Client: The site on this eukaryotic SUI1 domain-containing protein has one aromatic residue, a phenylalanine on a helix, in largely acidic surroundings.

The target is: MLLRFICLCALIDAFADAKDDSSIGGGKVHVRVQQRNGRKCLTTVQGLADDLDVKRILKAFKKNFSCNGAIVKDDELGEIIQLSGDQRTNIREFLLDQEICMDAQVVLHGF

The starting nanobody is: QVQLVESGGGLVQPGRSLRLSCAASGYPGKILYMAWYRQAPGKQRELVASIIGKSIIEYADSVKGRFTISRDNGKNTVYLQMNSLKPEDTAVYYCNVAYNHYWGQGTQVTVSS

Structure prediction before any mutation:
């Protein structure tokens, strides 16, 4: 009886963790800033849905944020957008406004 | 299980209009990318117009000002309003949803006097 309760509680906790961690498997979009040198940095966007035209999204970012950018292809991570400057807030607001992502899907990473 | 139903093609005279529609069914969740492509005989398939999300819209230079892409979010339906049609617009028009994943069978548009 007690052993079965312990197993059930562990199972419930595993489902709770899996439910919370389902956001990891649910297509998180990671927005990272890296410092290149003193005043310059890059922002990267990783994990956009695979049913999107990443070239068109990059074009929209460059136009709306007045920045430079490129697409980098990674064998493991897929297509990654790189933008000049710290574009974290601009990217988050744009993706939410366009309804491409929900707020919970966007993960901002700082310095 | 994803099904695309295209309609609105036909034979029209130059300067007239057509409205293409494509209804997608069986797709799980929200379709973020919807587009129209066309292919004329002996030519490569080319993007005509695309829409991502609410308003990230792209047009081919040859159709800007004449064609308008739009979508009905409640129906997963994409439209192409084609005004001031020219003979060079003659092609098979294809609906594409989920960027290169799902394609319609195409609808013929012929612009001829």
């Amino acid at each position: 009886m007690l052993l079965r309760f312990i197993c059930l509680c562990a199972l419930i906790d595993a489902f709770a963790d899996a439910k919370d961690d389902s956001s990891i498997g649910g297509g998180k979009v990671h927005v990272r800033v890296q410092q290149r040198n003193g005043r310059k940095c890059l922002t990267t966007v990783q994990g956009l849905a695979d049913d999107l035209d990443v070239k068109r999204i990059l074009k929209a970012f460059k136009k709306n944020f007045s920045c430079n950018g490129a697409i980098v292809k990674d064998d493991e991570l897929g297509e990654i957008i790189q933008l000049s400057g710290d574009q974290r807030t601009n990217i988050r607001e744009f993706l939410l406004d366009q309804e491409i992502c929900m707020d919970a899907q966007v993960v901002l990473h700082g310095f | 299980q994803v099904q695309l139903v295209e309609s609105g093609g036909g034979l029209v005279q130059p300067g007239r209009s057509l409205r293409l529609s494509c209804a997608a069914s069986g797709y799980p969740g929200k379709i973020l990318y919807m587009a129209w492509y066309r292919q004329a005989p002996g030519k490569q398939r080319e993007l005509v117009a695309s829409i991502i999300g609410k308003s990230i819209i792209e047009y081919a230079d040859s159709v800007k000002g004449r064609f308008t892409i739009s979508r009905d979010n409640g129906k997963n339906t994409v439209y192409l309003q084609m005004n001031s049609l020219k003979p060079e617009d003659t092609a098979v028009y294809y609906c594409n949803v989920a960027y290169n994943h799902y394609w319609g069978q195409g609808t013929q548009v012929t612009v001829s006097s």

Consultant: Every structure and effect here comes from computer prediction rather than measurement. Numbering is sequential along each chain. Mutations are in the nanobody, and each variant is compared with the parent sequence, the best so far.

Client: What does Y27L do? This CDR1 tyrosine hydrogen-bonds to target D51.

Consultant: It is predicted to destabilize the complex. Leucine makes no lasting contact, probably because it lacks tyrosine's reach and hydroxyl.

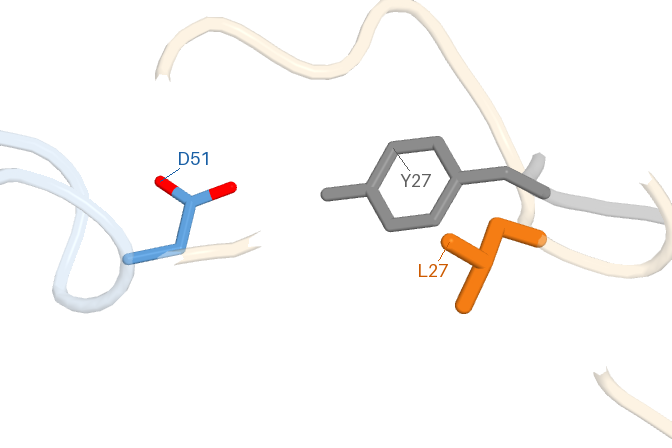
Y27L beside target D51, with the old side chain gray, the new orange and target residues blue. In every panel, a dashed line is a polar contact in that particular model; the discussion ignores those that don't recur across predictions.

Client: And K54R in CDR2? The lysine lies against target Q98 and E99, and its backbone hydrogen-bonds to Q98.

Consultant: Predicted affinity hardly changes, although arginine adds a salt bridge and a hydrogen bond to target D97. The parent sequence stays.

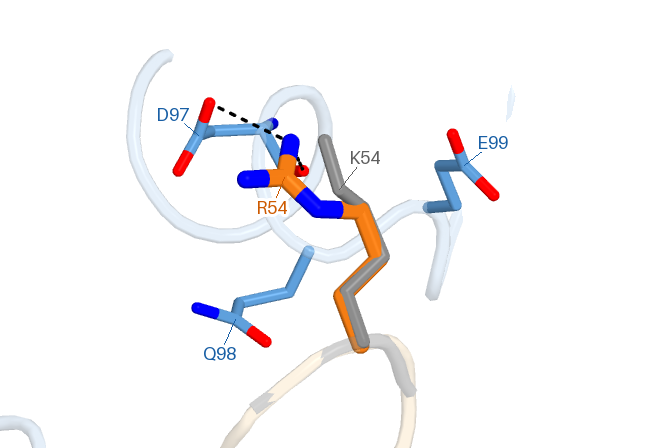
K54R with target D97, Q98 and E99.

Client: Suppose K54R comes with S55N and E58D. S55 hydrogen-bonds to target Q98, while E58 touches target R56 and pairs with K59.

Consultant: Predicted affinity increases, and all three are carried forward. R54 reaches target D97, N55 keeps the Q98 bonds, and D58 forms salt bridges with both R56 and K59. That double pairing may help, but its contribution isn't isolated.

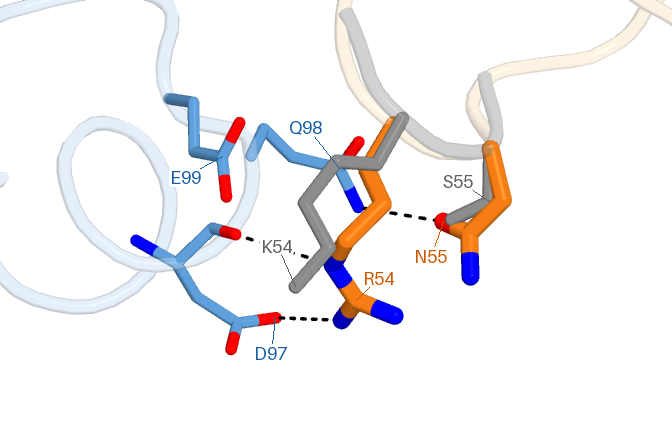
K54R and S55N with target D97, Q98 and E99.

Client: What about A98G in CDR3, where alanine only grazes target D51?

Consultant: It is predicted to stabilize the complex and joins the parent sequence. Glycine also just grazes D51, so contacts don't explain the gain; a smaller, more flexible residue may let the loop settle.

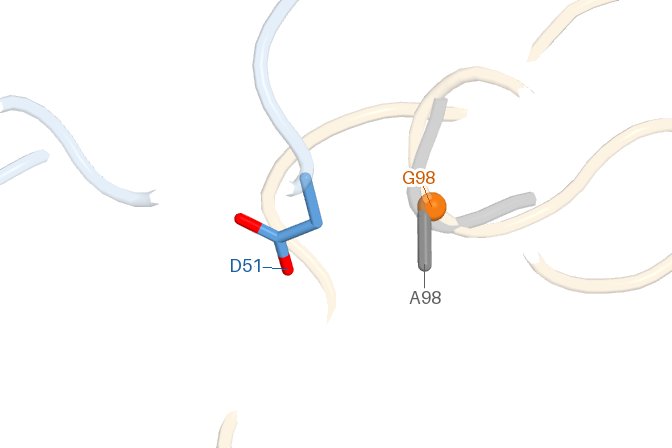
A98G near target D51.

Client: Take L32I, R54Y and I56S together. L32 in CDR1 rests on target L52 and I100, R54 on Q98 and E99, and I56 on F94 and Q98.

Consultant: Predicted affinity decreases sharply, and no reliable binding pose emerges. Losing hydrophobic cover over target F94 could matter, though any of the three could be responsible.

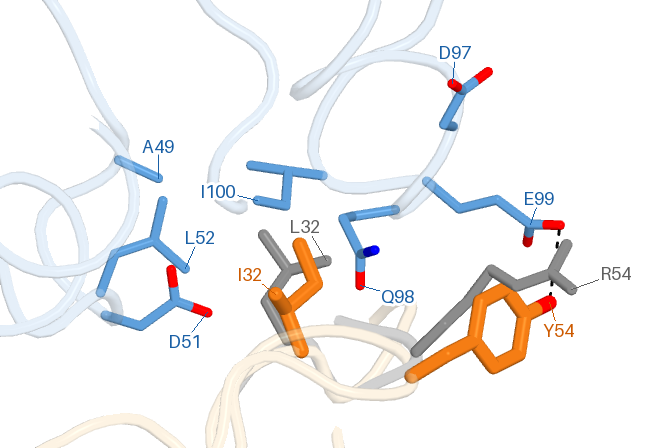
R54Y and L32I with target residues including L52, Q98 and I100.

Client: How does Y99F fare? This CDR3 tyrosine lies along target D51, L52 and D53, with a backbone hydrogen bond to D51.

Consultant: The complex is predicted to be strongly destabilized. The pose shifts, the backbone bond goes, and binder H101 leaves target D50. Phenylalanine still touches L52 and D53, so the ring alone seems insufficient.

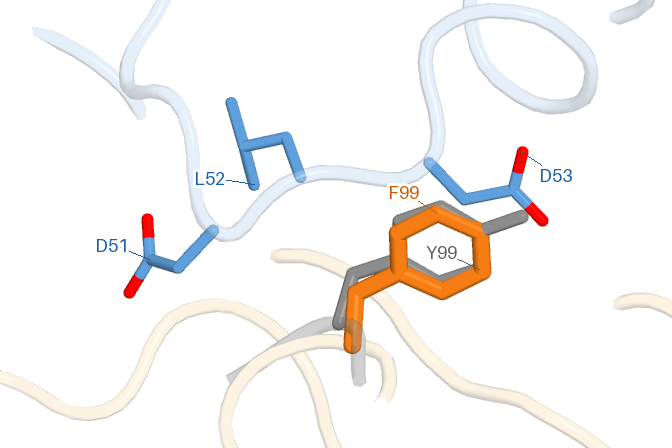
Y99F with target D51, L52 and D53.

Client: And S50D, R54Y and I56Y in CDR2? S50 brushes target R56, R54 holds Q98, and binder I56 covers F94.

Consultant: There is a large decrease in predicted affinity, with no dependable pose. Both combinations containing R54Y also change binder I56, so the cause remains open.

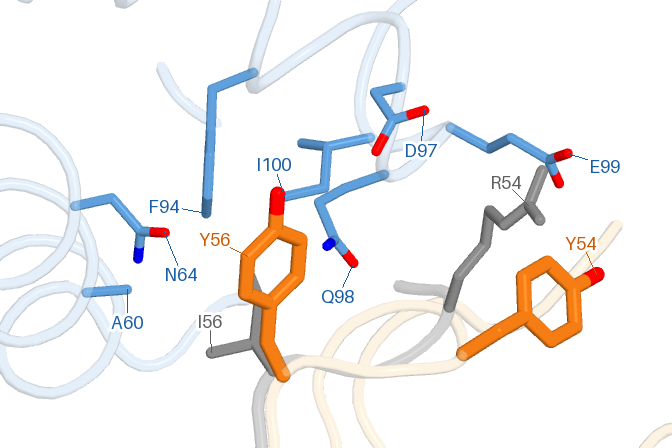
I56Y and R54Y overlaid on the parent's pose, with target residues including F94, D97 and Q98.

Client: What happens with Y33A? That CDR1 ring sits against target D53.

Consultant: Predicted affinity decreases. Alanine only skims target D51 and L52, and binder Y99 loses its backbone bond to D51, suggesting that the ring helps position CDR3.

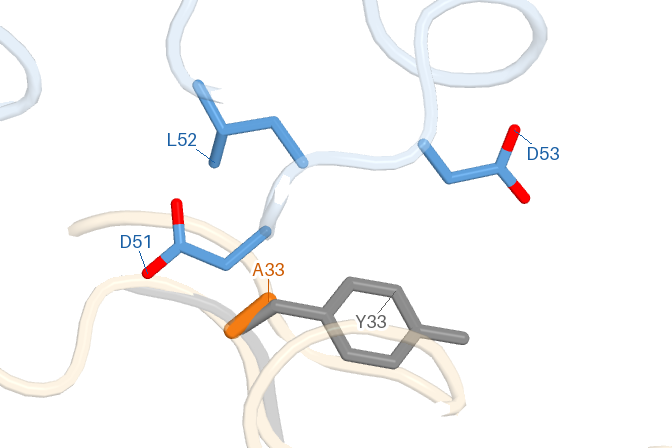
Y33A with target D51, L52 and D53.

Client: Consider K30R, Y99S and H101E. K30 pairs with target E99, Y99 follows D51 to D53, and H101 touches D50 and D51.

Consultant: Together they are predicted to destabilize the complex severely. All three new residues scarcely reach the target. Glutamate may be repelled by the aspartates, but the effects can't be separated.

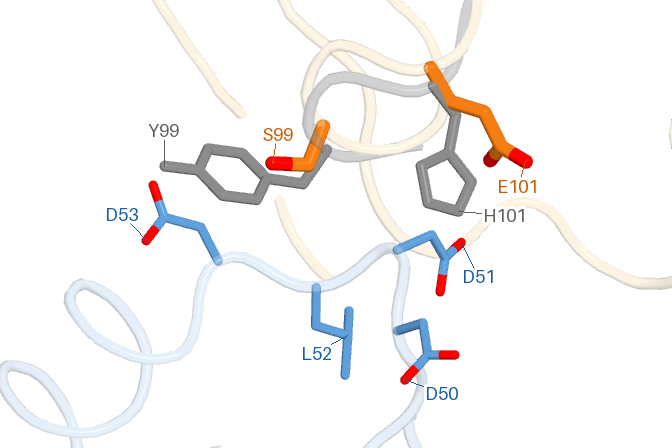
Y99S and H101E with target D50 through D53.

Client: What if D58E restores the glutamate? The aspartate bridges target R56 and K59.

Consultant: Predicted affinity is essentially level, so D58 stays. Glutamate loses the R56 salt bridge, which argues against that bridge alone explaining the earlier gain.

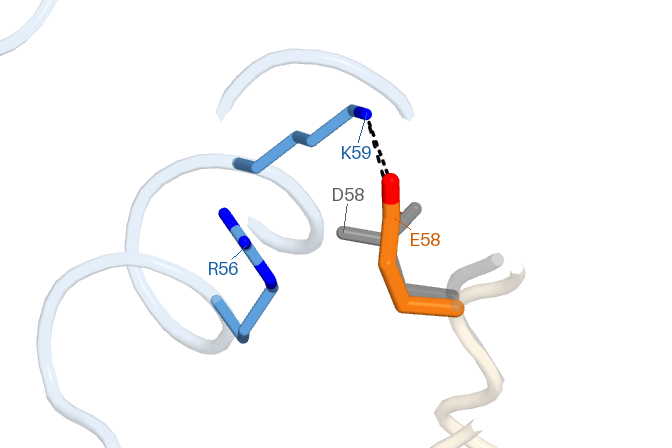
D58E with target R56 and K59.

Client: And L32R, replacing the leucine that rests on target L52 and I100?

Consultant: This mutation is predicted to stabilize the complex and is kept. Arginine retains both contacts, adds a salt bridge to target D51 and hydrogen-bonds to the I100 backbone. Its long stem probably substitutes for leucine while its charged tip suits the acidic rim. Binder H101 gains a bond to target D50, while Y27 loses its bond to D51.

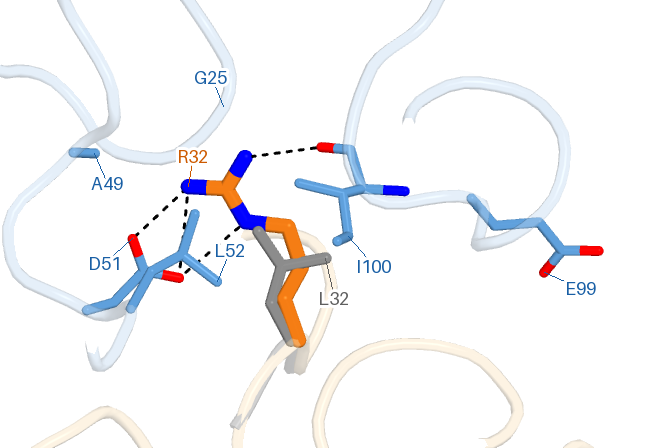
L32R with target residues including D51, L52 and I100.

Client: What about Y99S alone, replacing the ring along target D51 to D53?

Consultant: Predicted affinity decreases. Serine touches D51 and L52 but loses D53 and the backbone bond, and binder H101 loses its bonds to target D50. It seems unable to brace the loop.

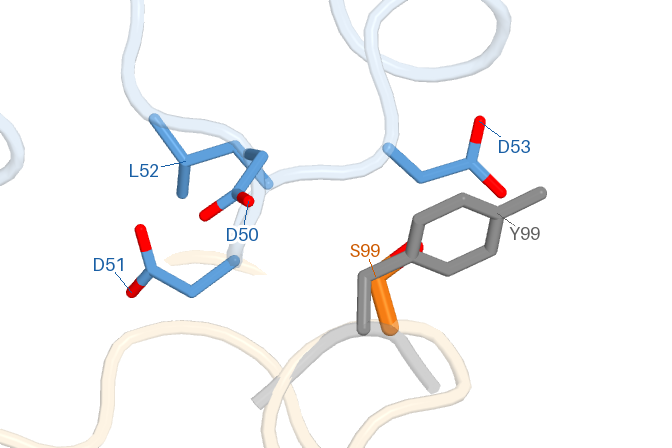
Y99S with target D50 through D53.

Client: And Y99T, at that same contact?

Consultant: The predicted destabilization is large. Threonine touches all three residues and hydrogen-bonds to the target backbone at D51 and D53, yet binder H101 again loses its D50 bonds. Every replacement here forfeits the backbone-to-backbone bond with D51, suggesting that tyrosine sets the loop's geometry.

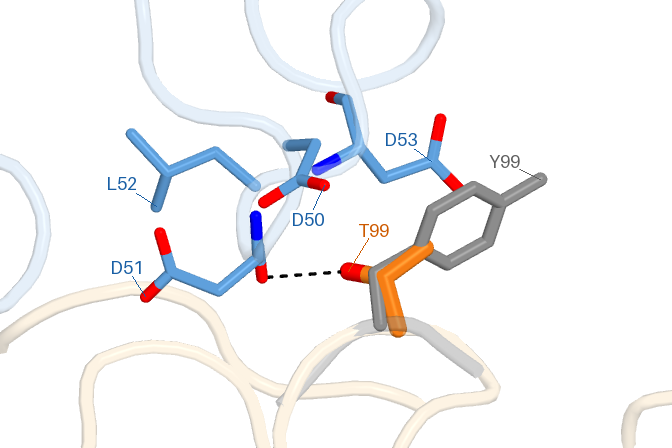
Y99T with target D50 through D53.

Client: Suppose R32L, R54K and N55S restore three starting residues. The arginines pair with target D51 and D97, and N55 bonds to Q98.

Consultant: Predicted affinity decreases steeply. The Q98 bonds survive, but both salt bridges vanish, L32 touches only target L52, and binder H101 loses its D50 bonds. R32L plausibly contributes, given the L32R result.

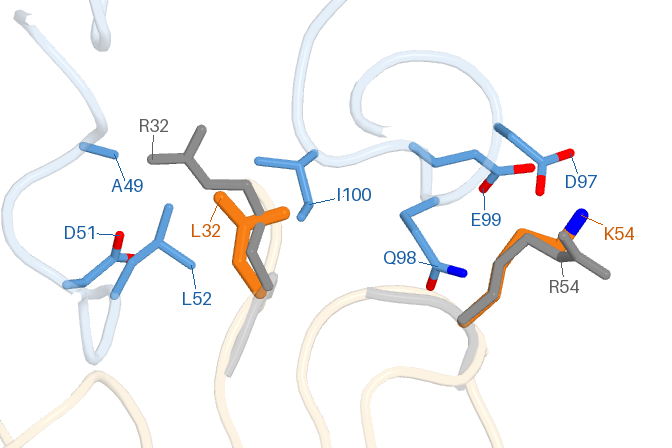
R32L and R54K with target residues including D51, L52 and D97.

Client: What does I56R do? The isoleucine nestles against target A60, F94 and Q98.

Consultant: It is predicted to destabilize the complex greatly, leaving no credible pose. A long, charged side chain probably fits poorly on this largely hydrophobic patch near target R56.

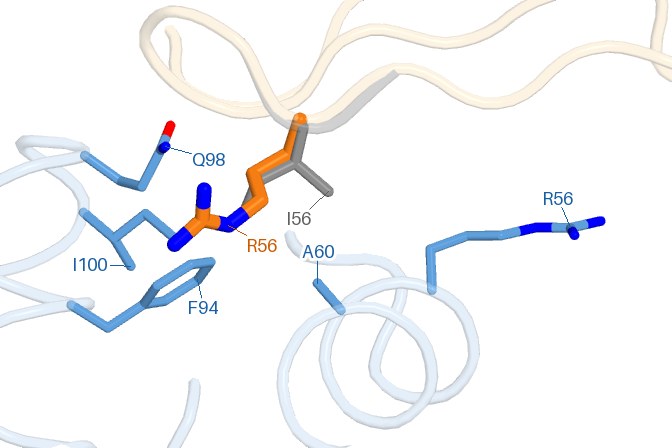
I56R overlaid on the parent's pose, with target R56, A60, F94, Q98 and I100.

Client: And G98R, where glycine hardly meets target D51?

Consultant: Predicted affinity decreases greatly, despite a new salt bridge to D51. Binder I52 leaves target I57, and H101 loses its bond to the D50 backbone. With glycine also favored over alanine, bulk here seems to disturb the fit.

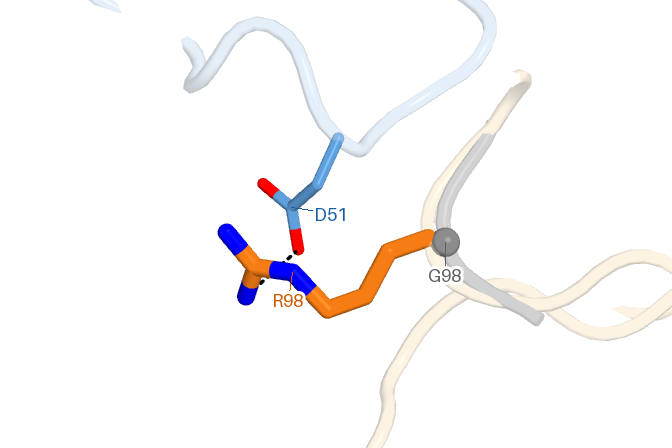
G98R beside target D51.

Client: How about P28V in CDR1? Proline just brushes target I24.

Consultant: Predicted affinity stays much the same, and the mutation isn't kept. Valine makes no persistent contact, so this position appears peripheral.

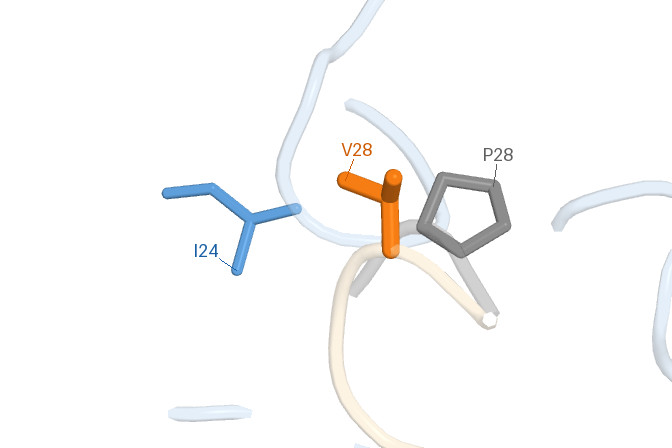
P28V near target I24.

Client: And D58S, replacing the aspartate paired with target R56 and K59?

Consultant: The predicted stability barely moves, so D58 remains. Serine touches and hydrogen-bonds to R56, suggesting that the charge is dispensable. Binder Y99 and H101 each lose a bond to the target backbone, so those bonds alone can't explain the other variants' losses.

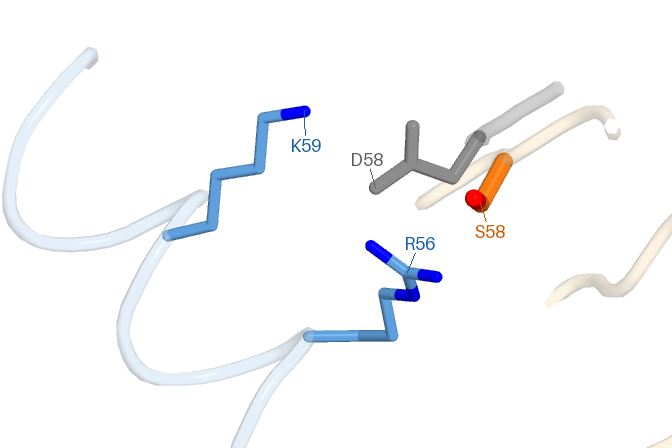
D58S with target R56 and K59.

Client: Which design comes out best overall?

Consultant: The one carrying L32R, K54R, S55N, E58D and A98G, with a confidently modelled interface and much higher predicted affinity than the start: QVQLVESGGGLVQPGRSLRLSCAASGYPGKIRYMAWYRQAPGKQRELVASIIGRNIIDYADSVKGRFTISRDNGKNTVYLQMNSLKPEDTAVYYCNVGYNHYWGQGTQVTVSS

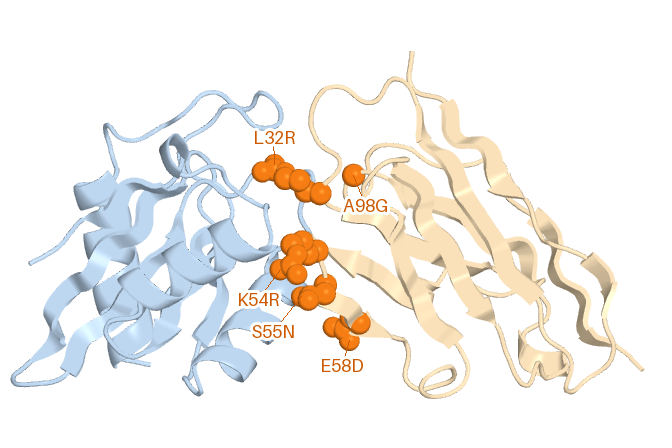
The final complex, with the target pale blue, the binder pale orange and changed side chains as orange spheres.

Client: So what does this target want from a binder?

Consultant: The predictions favor hydrophobic packing edged with positive charge. At binder position 32, arginine covers target L52 and I100 while reaching D51. Along the target's D50 to D53 loop, they favor tyrosines at binder positions 33 and 99, with glycine at 98 and H101 bonding to D50. Binder I56 supplies a compact hydrophobic contact with target F94, while positions 54 and 55 hold target Q98 largely through their backbones.

Binder position 58 tolerates aspartate, glutamate or serine, and 28 accepts valine. The predictions argue against replacing binder Y27, Y33 or Y99, and against arginine at 56 or 98. An added salt bridge appears useful only when the surrounding fit survives.